# Reading the interface of a minibinder against a META domain protein

The target is a META domain-containing protein from Hyphomicrobium, and the sequence used may be just one domain of it.

Target sequence: MRAFEYAAVTTLMALALSGPSASAEEDIQIAGVTWLAEDIGGAGVVDNVASTLVIDAAGRASGSGGCNRFNGMAKIEDAKIAFGPLATSRKMCPPAVMDQERKFLQALERTSSFEIEGTFLRLLGEDGVALLRLVKSE

Starting design: QYYYYFLPNFGLDDLEDFLRDPEAYRDGLRDYFEENREDYDGFEDFEDFFDDVKRFFAENEDRFRDFYRRFFRDR

Predicted starting complex, target first:
């Protein structure tokens, strides 16, 4: 499946002698979208606990870890992304929610690059290990 | 004021200015807190928030310096 789609995209890119459509696909926008975590470190997420990330055009990162809101800075250059220290509110929630929040925020702080495929965002650590998989939230 | 949102233009000089004299930023941070109260309802009041902001920057000074060093070197 992926090899077939890759070949189709490659053929279209090669035939993109003609169109701006290929350029539109490369204008993947990580900013201005609410990203909802589907998987944190290969362990999924707790039901009804949303971990979210928004990055604005000015490089501000914000969202919810699951219990507390967070804010910080993000730097994006090509496919590289780095997060500065993340400030959070100080609410207490059940242990499972607090555990997800800790893992989510730690994964953000360990992120060094990203990949976008369709409505999915993967945040990757050093050596290319996927730390988070998120989906565009409507 | 823009450093309240961790804008890309907030640099090491701004961090050092805040750590040296956080009271100079009190009124601006109060306005920010009140404008964004919903995001910070885990704090009892502004003083609790302000103490936390001071602690956050002091405890993360080295991590901020690493972030800015990486940011600068990637330019």
């Amino acid at each position: 499946m992926r090899a077939f789609e890759y070949a189709a995209v490659t053929t279209l890119m090669a035939l993109a002698l003609s169109g701006p459509s290929a350029s539109a696909e490369e204008d993947i926008q990580i900013a201005g979208v609410t990203w909802l975590a589907e998987d944190i470190g290969g362990a999924g997420v707790v039901d009804n606990v949303a971990s979210t990330l928004v990055i604005d055009a000015a490089g501000r990162a914000s969202g919810s870890g699951g219990c507390n809101r967070f804010n910080g800075m993000a730097k994006i250059e090509d496919a590289k992304i780095a997060f500065g220290p993340l400030a959070t509110s100080r609410k207490m929630c059940p242990p499972a929610v607090m555990d997800q929040e800790r893992k989510f925020l730690q994964a953000l702080e360990r992120t060094s690059s990203f990949e976008i495929e369709g409505t999915f965002l993967r945040l990757l650590g050093e050596d290319g290990v996927a730390l988070l998989r998120l989906v565009k939230s409507e | 004021q823009y450093y309240y949102y961790f804008l890309p233009n907030f640099g090491l000089d701004d961090l050092e200015d805040f750590l040296r004299d956080p009271e100079a930023y009190r009124d601006g941070l109060r306005d920010y807190f009140e404008e964004n109260r919903e995001d910070y309802d885990g704090f009892e009041d502004f003083e609790d928030f302000f103490d936390d902001v001071k602690r956050f920057f002091a405890e993360n000074e080295d991590r901020f310096r690493d972030f800015y060093r990486r940011f600068f070197r990637d330019r």

The binder, 75 residues long, meets the target mainly through its third helix. Its Phe56, Asn60, Arg63 and Phe64 gather around the target's Pro85, part of an extended loop, while Phe67, Tyr68 and Phe71 cover the neighboring strands around the target's Met73 and Lys75. Salt bridges join binder Arg63 to target Glu109 and binder Asp52 to target Arg90, which also touches Phe43 in a binder loop.

All structures and binding outcomes described here come from computation, not experiment. Each mutant is made from, and compared with, the baseline, meaning the best design so far.

## Mutant 1

With D41G+F56Y+F71Y, predicted affinity decreases. The mutant cannot be placed reliably on the target, so its contacts are unknown. Binder Asp41 had no lasting contact, but Phe56 lay against the target's Pro85, Leu86 and Ala87, and Phe71 against its Lys75. Tyrosine adds a hydroxyl at both positions and glycine loosens the backbone; any of these could be responsible.

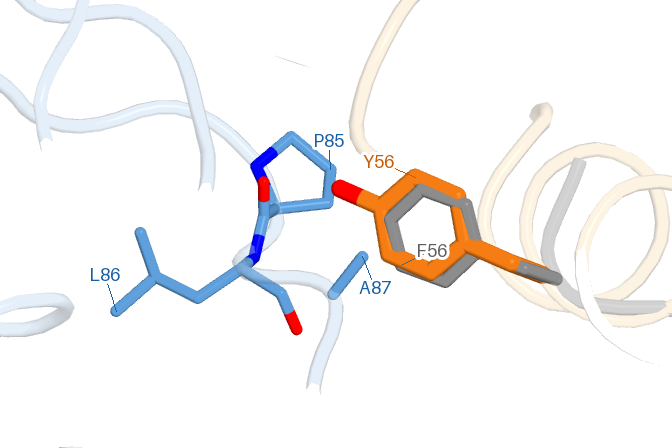
F56Y near target Pro85, Leu86 and Ala87, overlaid on the earlier pose, with the old side chain gray, the new one orange and target residues blue. Throughout, dashed lines are the polar contacts of just the one model drawn; the discussion ignores those that don't recur across predictions.

## Mutant 2

P8T+F43S+R63N is predicted to diminish binding sharply, and the binder's position is again uncertain. Its Pro8 had no regular partner, whereas Phe43 touched target Arg90 and Arg63 reached target Pro85 and Glu109. Serine offers little nonpolar surface and asparagine cannot form a salt bridge, so two separate contacts may suffer at once.

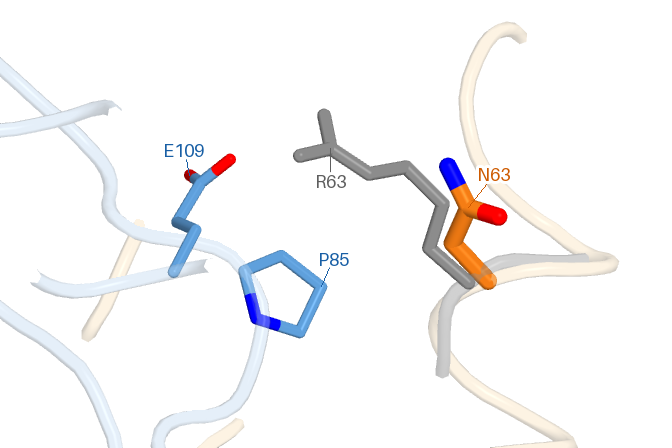
R63N with target Pro85 and Glu109, the mutant superimposed on the earlier pose.

## Mutant 3

The modelled interface improves with Y2D+F71E, which becomes the baseline. Neither new side chain holds a consistent contact, and position 71 gives up its contact with target Lys75. The gains appear nearby: binder Phe67 and Tyr68 make backbone hydrogen bonds to Lys75, and Arg70 meets target Ala82. The end of the helix may settle better without the ring, although the two changes cannot be separated.

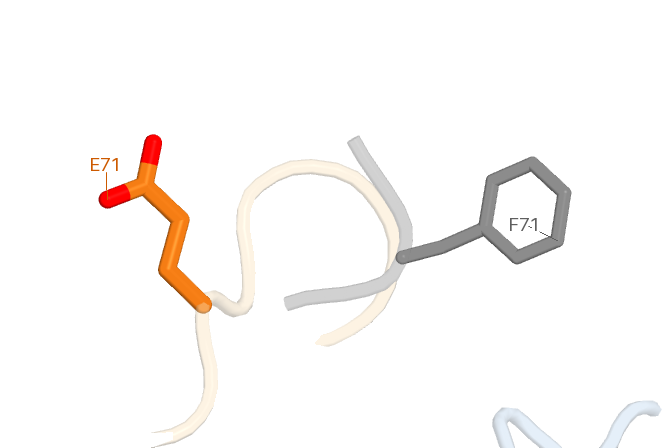
F71E with the old binder overlaid on the new pose, where no target residue is near enough to draw.

## Mutant 4

F56Y alone has a strongly negative predicted effect. Where the binder's phenylalanine spanned target Pro85, Leu86 and Ala87, tyrosine keeps only Ala87. A salt bridge between binder Asp39 and target Arg69 also disappears. The likely lesson is that this largely nonpolar patch fits phenylalanine closely and has neither room nor a partner for an added hydroxyl.

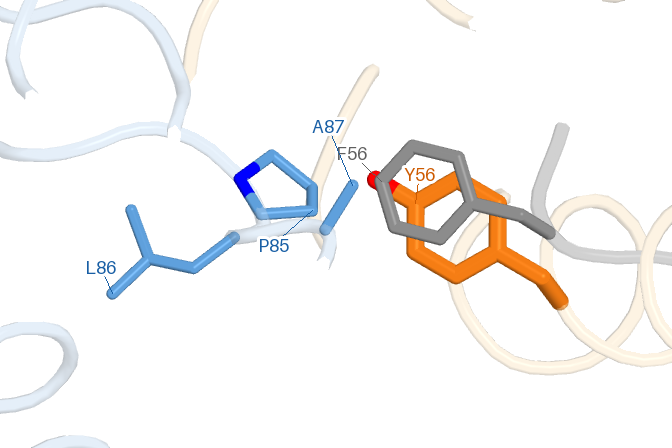
F56Y beside target Pro85, Leu86 and Ala87.

## Mutant 5

N60Y+R63N+R73D is expected to reduce affinity. Binder Tyr60 extends its reach from target Pro85 to Leu86 and Ala87, but Asn63 loses the bridge to Glu109, and Asp73 drops a backbone hydrogen bond to Lys80. The binder shifts, gaining contacts at target Lys91 and Met92 while its Phe43 leaves Arg90. The new contacts apparently do not make up for those lost.

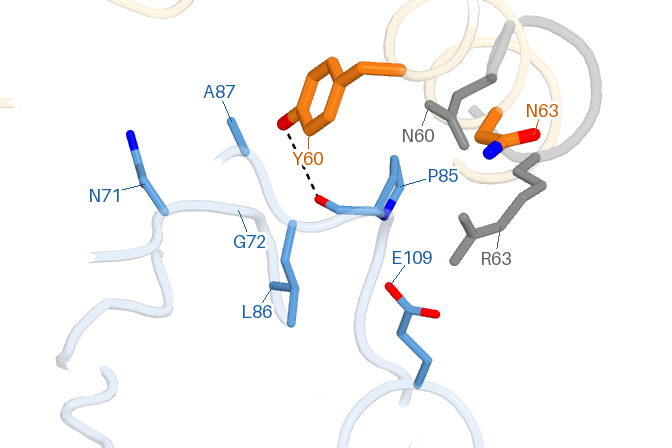
N60Y and R63N near target Pro85, Leu86, Ala87 and Glu109.

## Mutant 6

Predicted affinity decreases steeply with F56Q+F67L+R70S, and no dependable placement emerges. Glutamine puts a polar group where the binder's Phe56 met the target loop. Leucine has less surface than Phe67, which covered target Met73, Ala74, Lys75, Phe83 and Gly84, and serine is much shorter than Arg70, which touched Ala82. Losing both rings is a plausible cause.

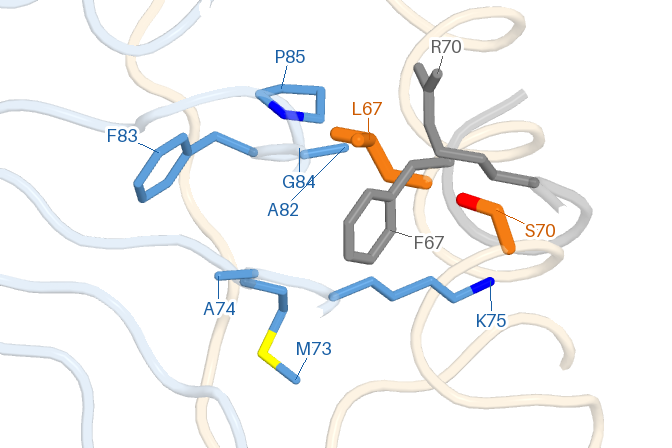
F67L and R70S, overlaid on the earlier pose, with target Met73 to Lys75 and Ala82 to Pro85.

## Mutant 7

Y68F+F72L leaves predicted affinity about the same, and the baseline stays. Binder Phe68 keeps the backbone hydrogen bond to target Lys75 and touches Met73. Leu72 covers much the same ground as Phe72, trading target Ala82 for Ile76, and binder Arg73 gains a salt bridge to Glu77. Neither the hydroxyl at 68 nor the ring at 72 seems essential.

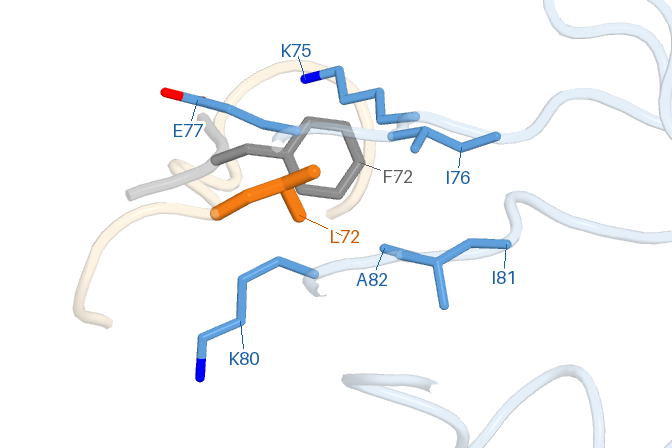
F72L among target Lys75, Ile76, Glu77, Lys80, Ile81 and Ala82.

## Mutant 8

The modelled interface deteriorates severely with Y5Q+F56Y+F72K, leaving the binding arrangement unresolved. Binder Tyr5 had touched target Asn71, and Phe72 lay by target Lys75 and Lys80, which might repel another lysine. However, F56Y caused a large predicted loss by itself, so this result says little about the other two changes.

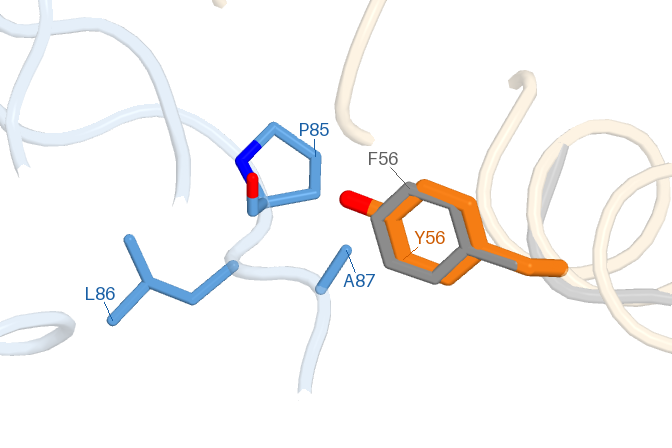
F56Y next to the target's Pro85, Leu86 and Ala87.

## Mutant 9

The predicted effect of R73K is essentially neutral, so it is not kept. Lysine preserves the charge at this binder position but loses the backbone hydrogen bond to target Lys80. The bridge from binder Asp39 to target Arg69 goes too. Both interactions look dispensable, which suggests that losing the same bridge was not the main trouble in mutant 4.

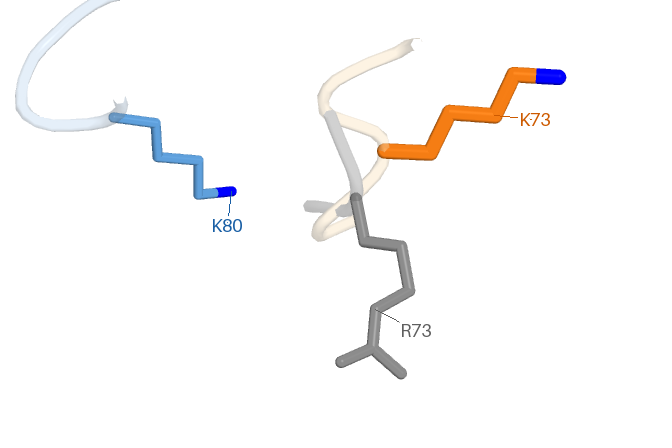
R73K with target Lys80.

## Mutant 10

F43L is predicted to boost binding greatly and is carried into the baseline. Leucine rests against target Arg90, as phenylalanine did, and binder Arg63 now nestles against Glu109 in addition to their charge pairing. These contacts alone do not explain so large a gain. Perhaps a smaller, branched hydrophobic side chain fits better along the arginine's nonpolar stem.

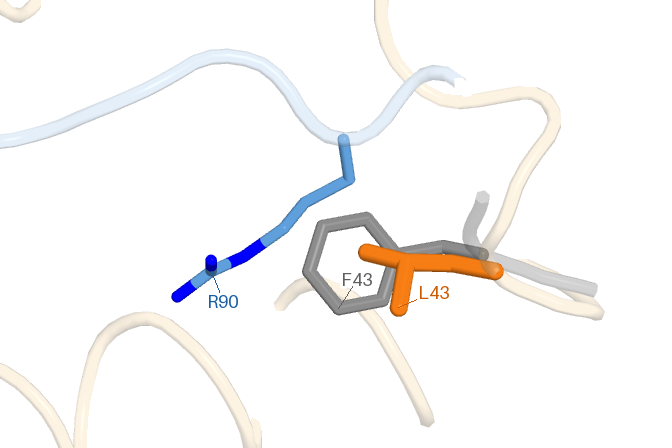
F43L beside target Arg90, with the old binder superimposed on the new pose.

## Mutant 11

For Y40D+F56M, the predicted effect is strongly negative, and the binder cannot be positioned with confidence. Its Tyr40, in the second helix, had rested on target Ser89 and Arg90, a surface that aspartate is too small to cover in the same way. Methionine at 56 stays hydrophobic but lacks the flat, rigid ring. Either change could account for the loss.

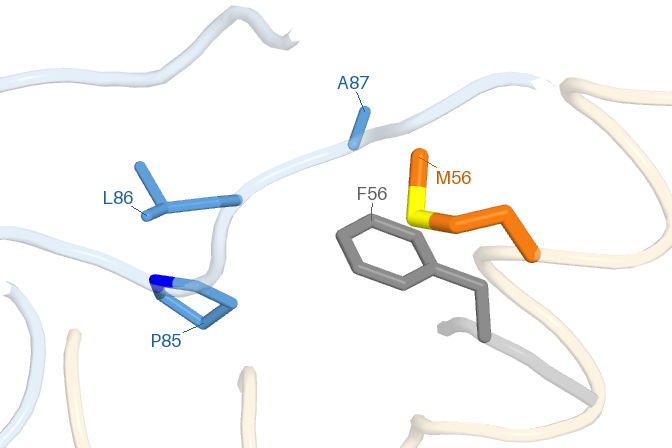
F56M near target Pro85, Leu86 and Ala87.

## Mutant 12

Y40F+F64H+R73T lowers predicted affinity. The contacts offer little explanation: binder Phe40 still meets target Ser89 and Arg90, His64 still meets Pro85, and position 73 only grazes Lys80 either way. Binder Tyr4 even gains contacts with target Gly72 and the Pro85 backbone. A more polar ring against proline is one possible cost, but it is not tested alone.

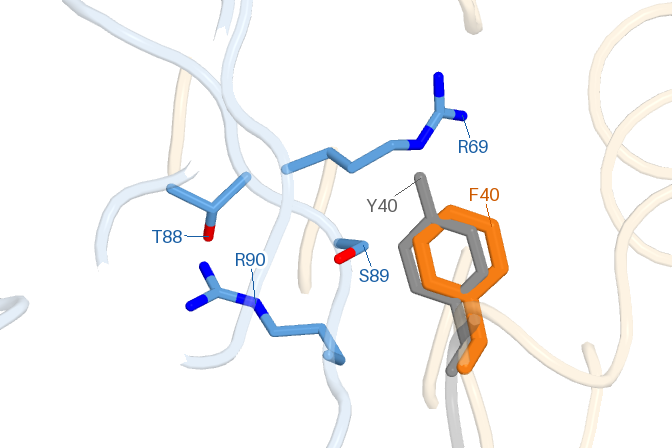
Y40F with target Arg69, Thr88, Ser89 and Arg90.

## Mutant 13

L43Q+F67T+R69Q is expected to reduce affinity drastically, and the model gives no trustworthy arrangement. Binder Arg69 only brushed target Lys75, making the other changes likelier causes. Glutamine replaces the hydrophobic partner of target Arg90, while threonine, small and poorly suited to helices, replaces the broad Phe67 ring lying across the target's strands.

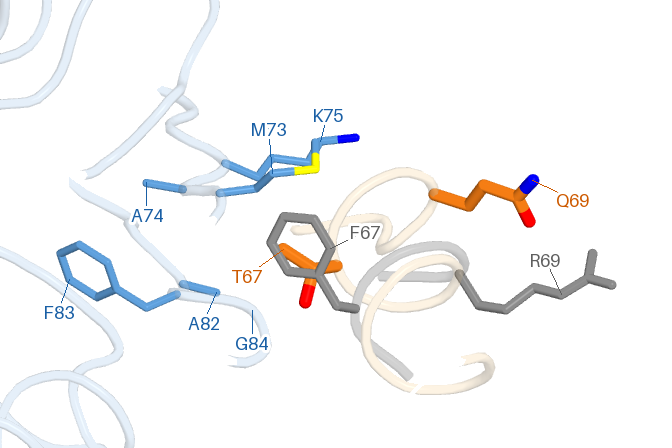
F67T and R69Q near target Met73, Ala74, Lys75, Ala82, Phe83 and Gly84.

## Mutant 14

Predicted affinity increases with D48E+R70F+F72Y, and the baseline takes on all three changes. Binder position 48 remains away from the target, while 70 and 72 lose their contacts around target Lys75 and Ala82. Binder Tyr68 also loses its hydrogen bond to Lys75, but Glu71 now touches that lysine and Tyr4 meets target Gly72. The contacts do not explain the gain, and no single change can be credited.

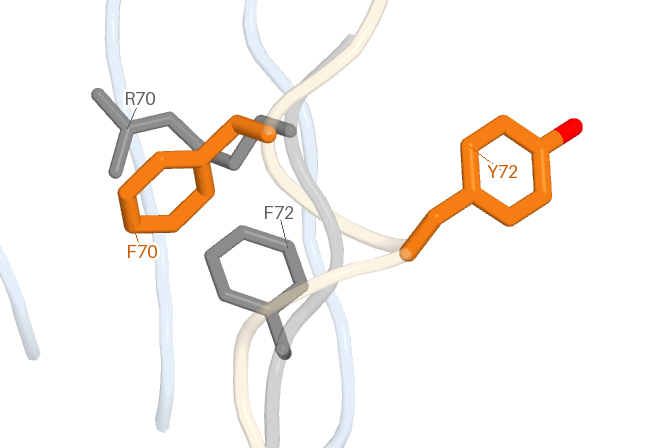
R70F and F72Y, the old binder overlaid on the new pose, with no target residue close enough to show.

## Mutant 15

Q1T+E35D+E71Y is predicted to diminish binding. Binder positions 1 and 35 have no stable target contact before or after. Tyr71 leaves target Lys75 for Met73 and a hydrogen bond to the Ala74 backbone. The binder moves, and its Arg63 gains a hydrogen bond to the target's Gly84 backbone but sits less snugly against Glu109. A ring at 71 may pull the helix out of its preferred position.

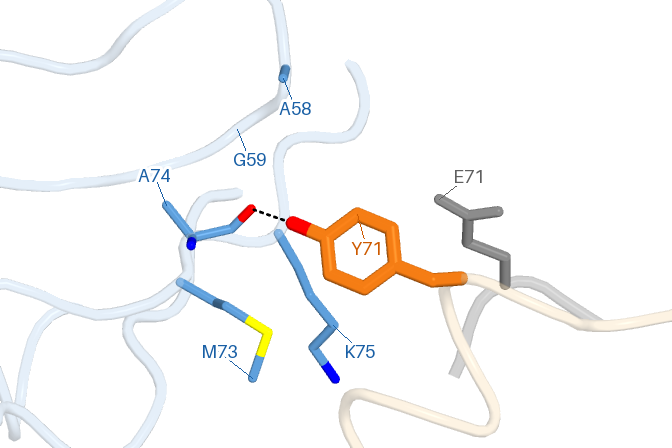
E71Y near target Met73, Ala74 and Lys75, with the old binder placed on the new pose.

## Mutant 16

The modelled interface deteriorates with D39Q. This residue in the binder's second helix keeps its backbone-to-backbone hydrogen bond with target Arg90 but loses contact with Ser89. A short, acidic side chain probably suits this spot, near the target's positively charged Arg69 and Lys91, better than a longer, neutral one.

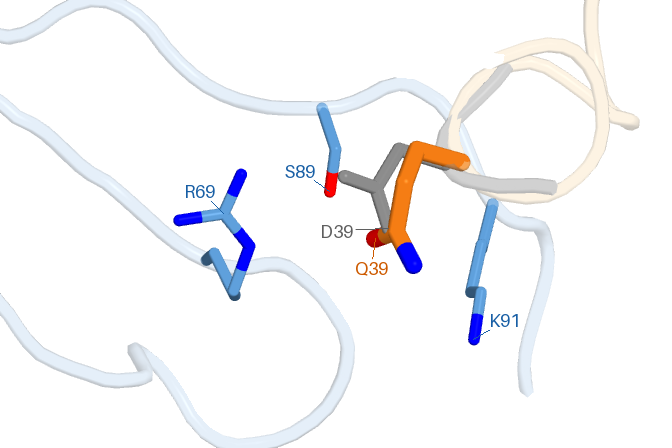
D39Q among target Arg69, Ser89 and Lys91.

## The final design

The best design is mutant 14, carrying Y2D+F43L+D48E+R70F+F71E+F72Y relative to the start. Its predicted binding is far stronger, and its interface is modelled with confidence.

Final sequence: QDYYYFLPNFGLDDLEDFLRDPEAYRDGLRDYFEENREDYDGLEDFEEFFDDVKRFFAENEDRFRDFYRFEYRDR

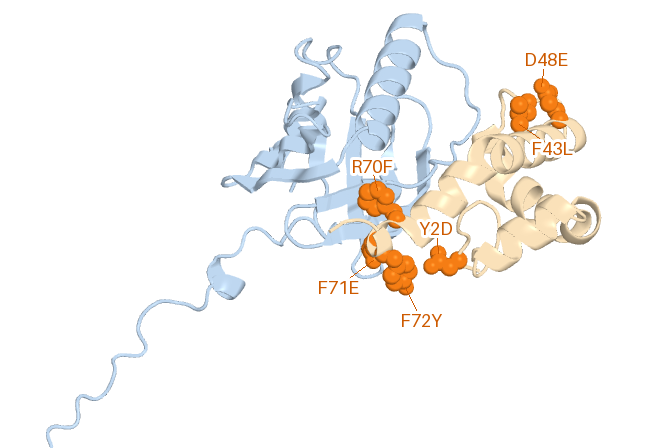
The final complex, with the target pale blue, the binder pale orange and the side chains that differ from the start as orange spheres.

## What this target wants

The predictions favor a helix that lays nonpolar rings over the target's Pro85 loop and adjoining strands. The clearest case is binder Phe56 against target Pro85, Leu86 and Ala87, where even tyrosine is costly. Binder Phe64 over target Met73 and Pro85, Phe67 across the strands and Arg63 paired with target Glu109 also look worth keeping, although they were changed only in combinations.

Around target Ser89 and Arg90, the predictions favor leucine over phenylalanine at binder position 43, and aspartate over glutamine at 39. Binder Tyr40, the Asp52 salt bridge and backbone hydrogen bonds from Asp39 and Gly42 complete this patch.

The end of the third helix appears more forgiving, accepting changes at binder positions 68, 70, 72 and 73, with glutamate at 71 in the favored designs. Avoid replacing Phe56, and be wary of polar side chains at 43, 64 and 67. Extra contacts are no goal in themselves, since both mutants that gained some while shifting the binder are predicted to bind less well.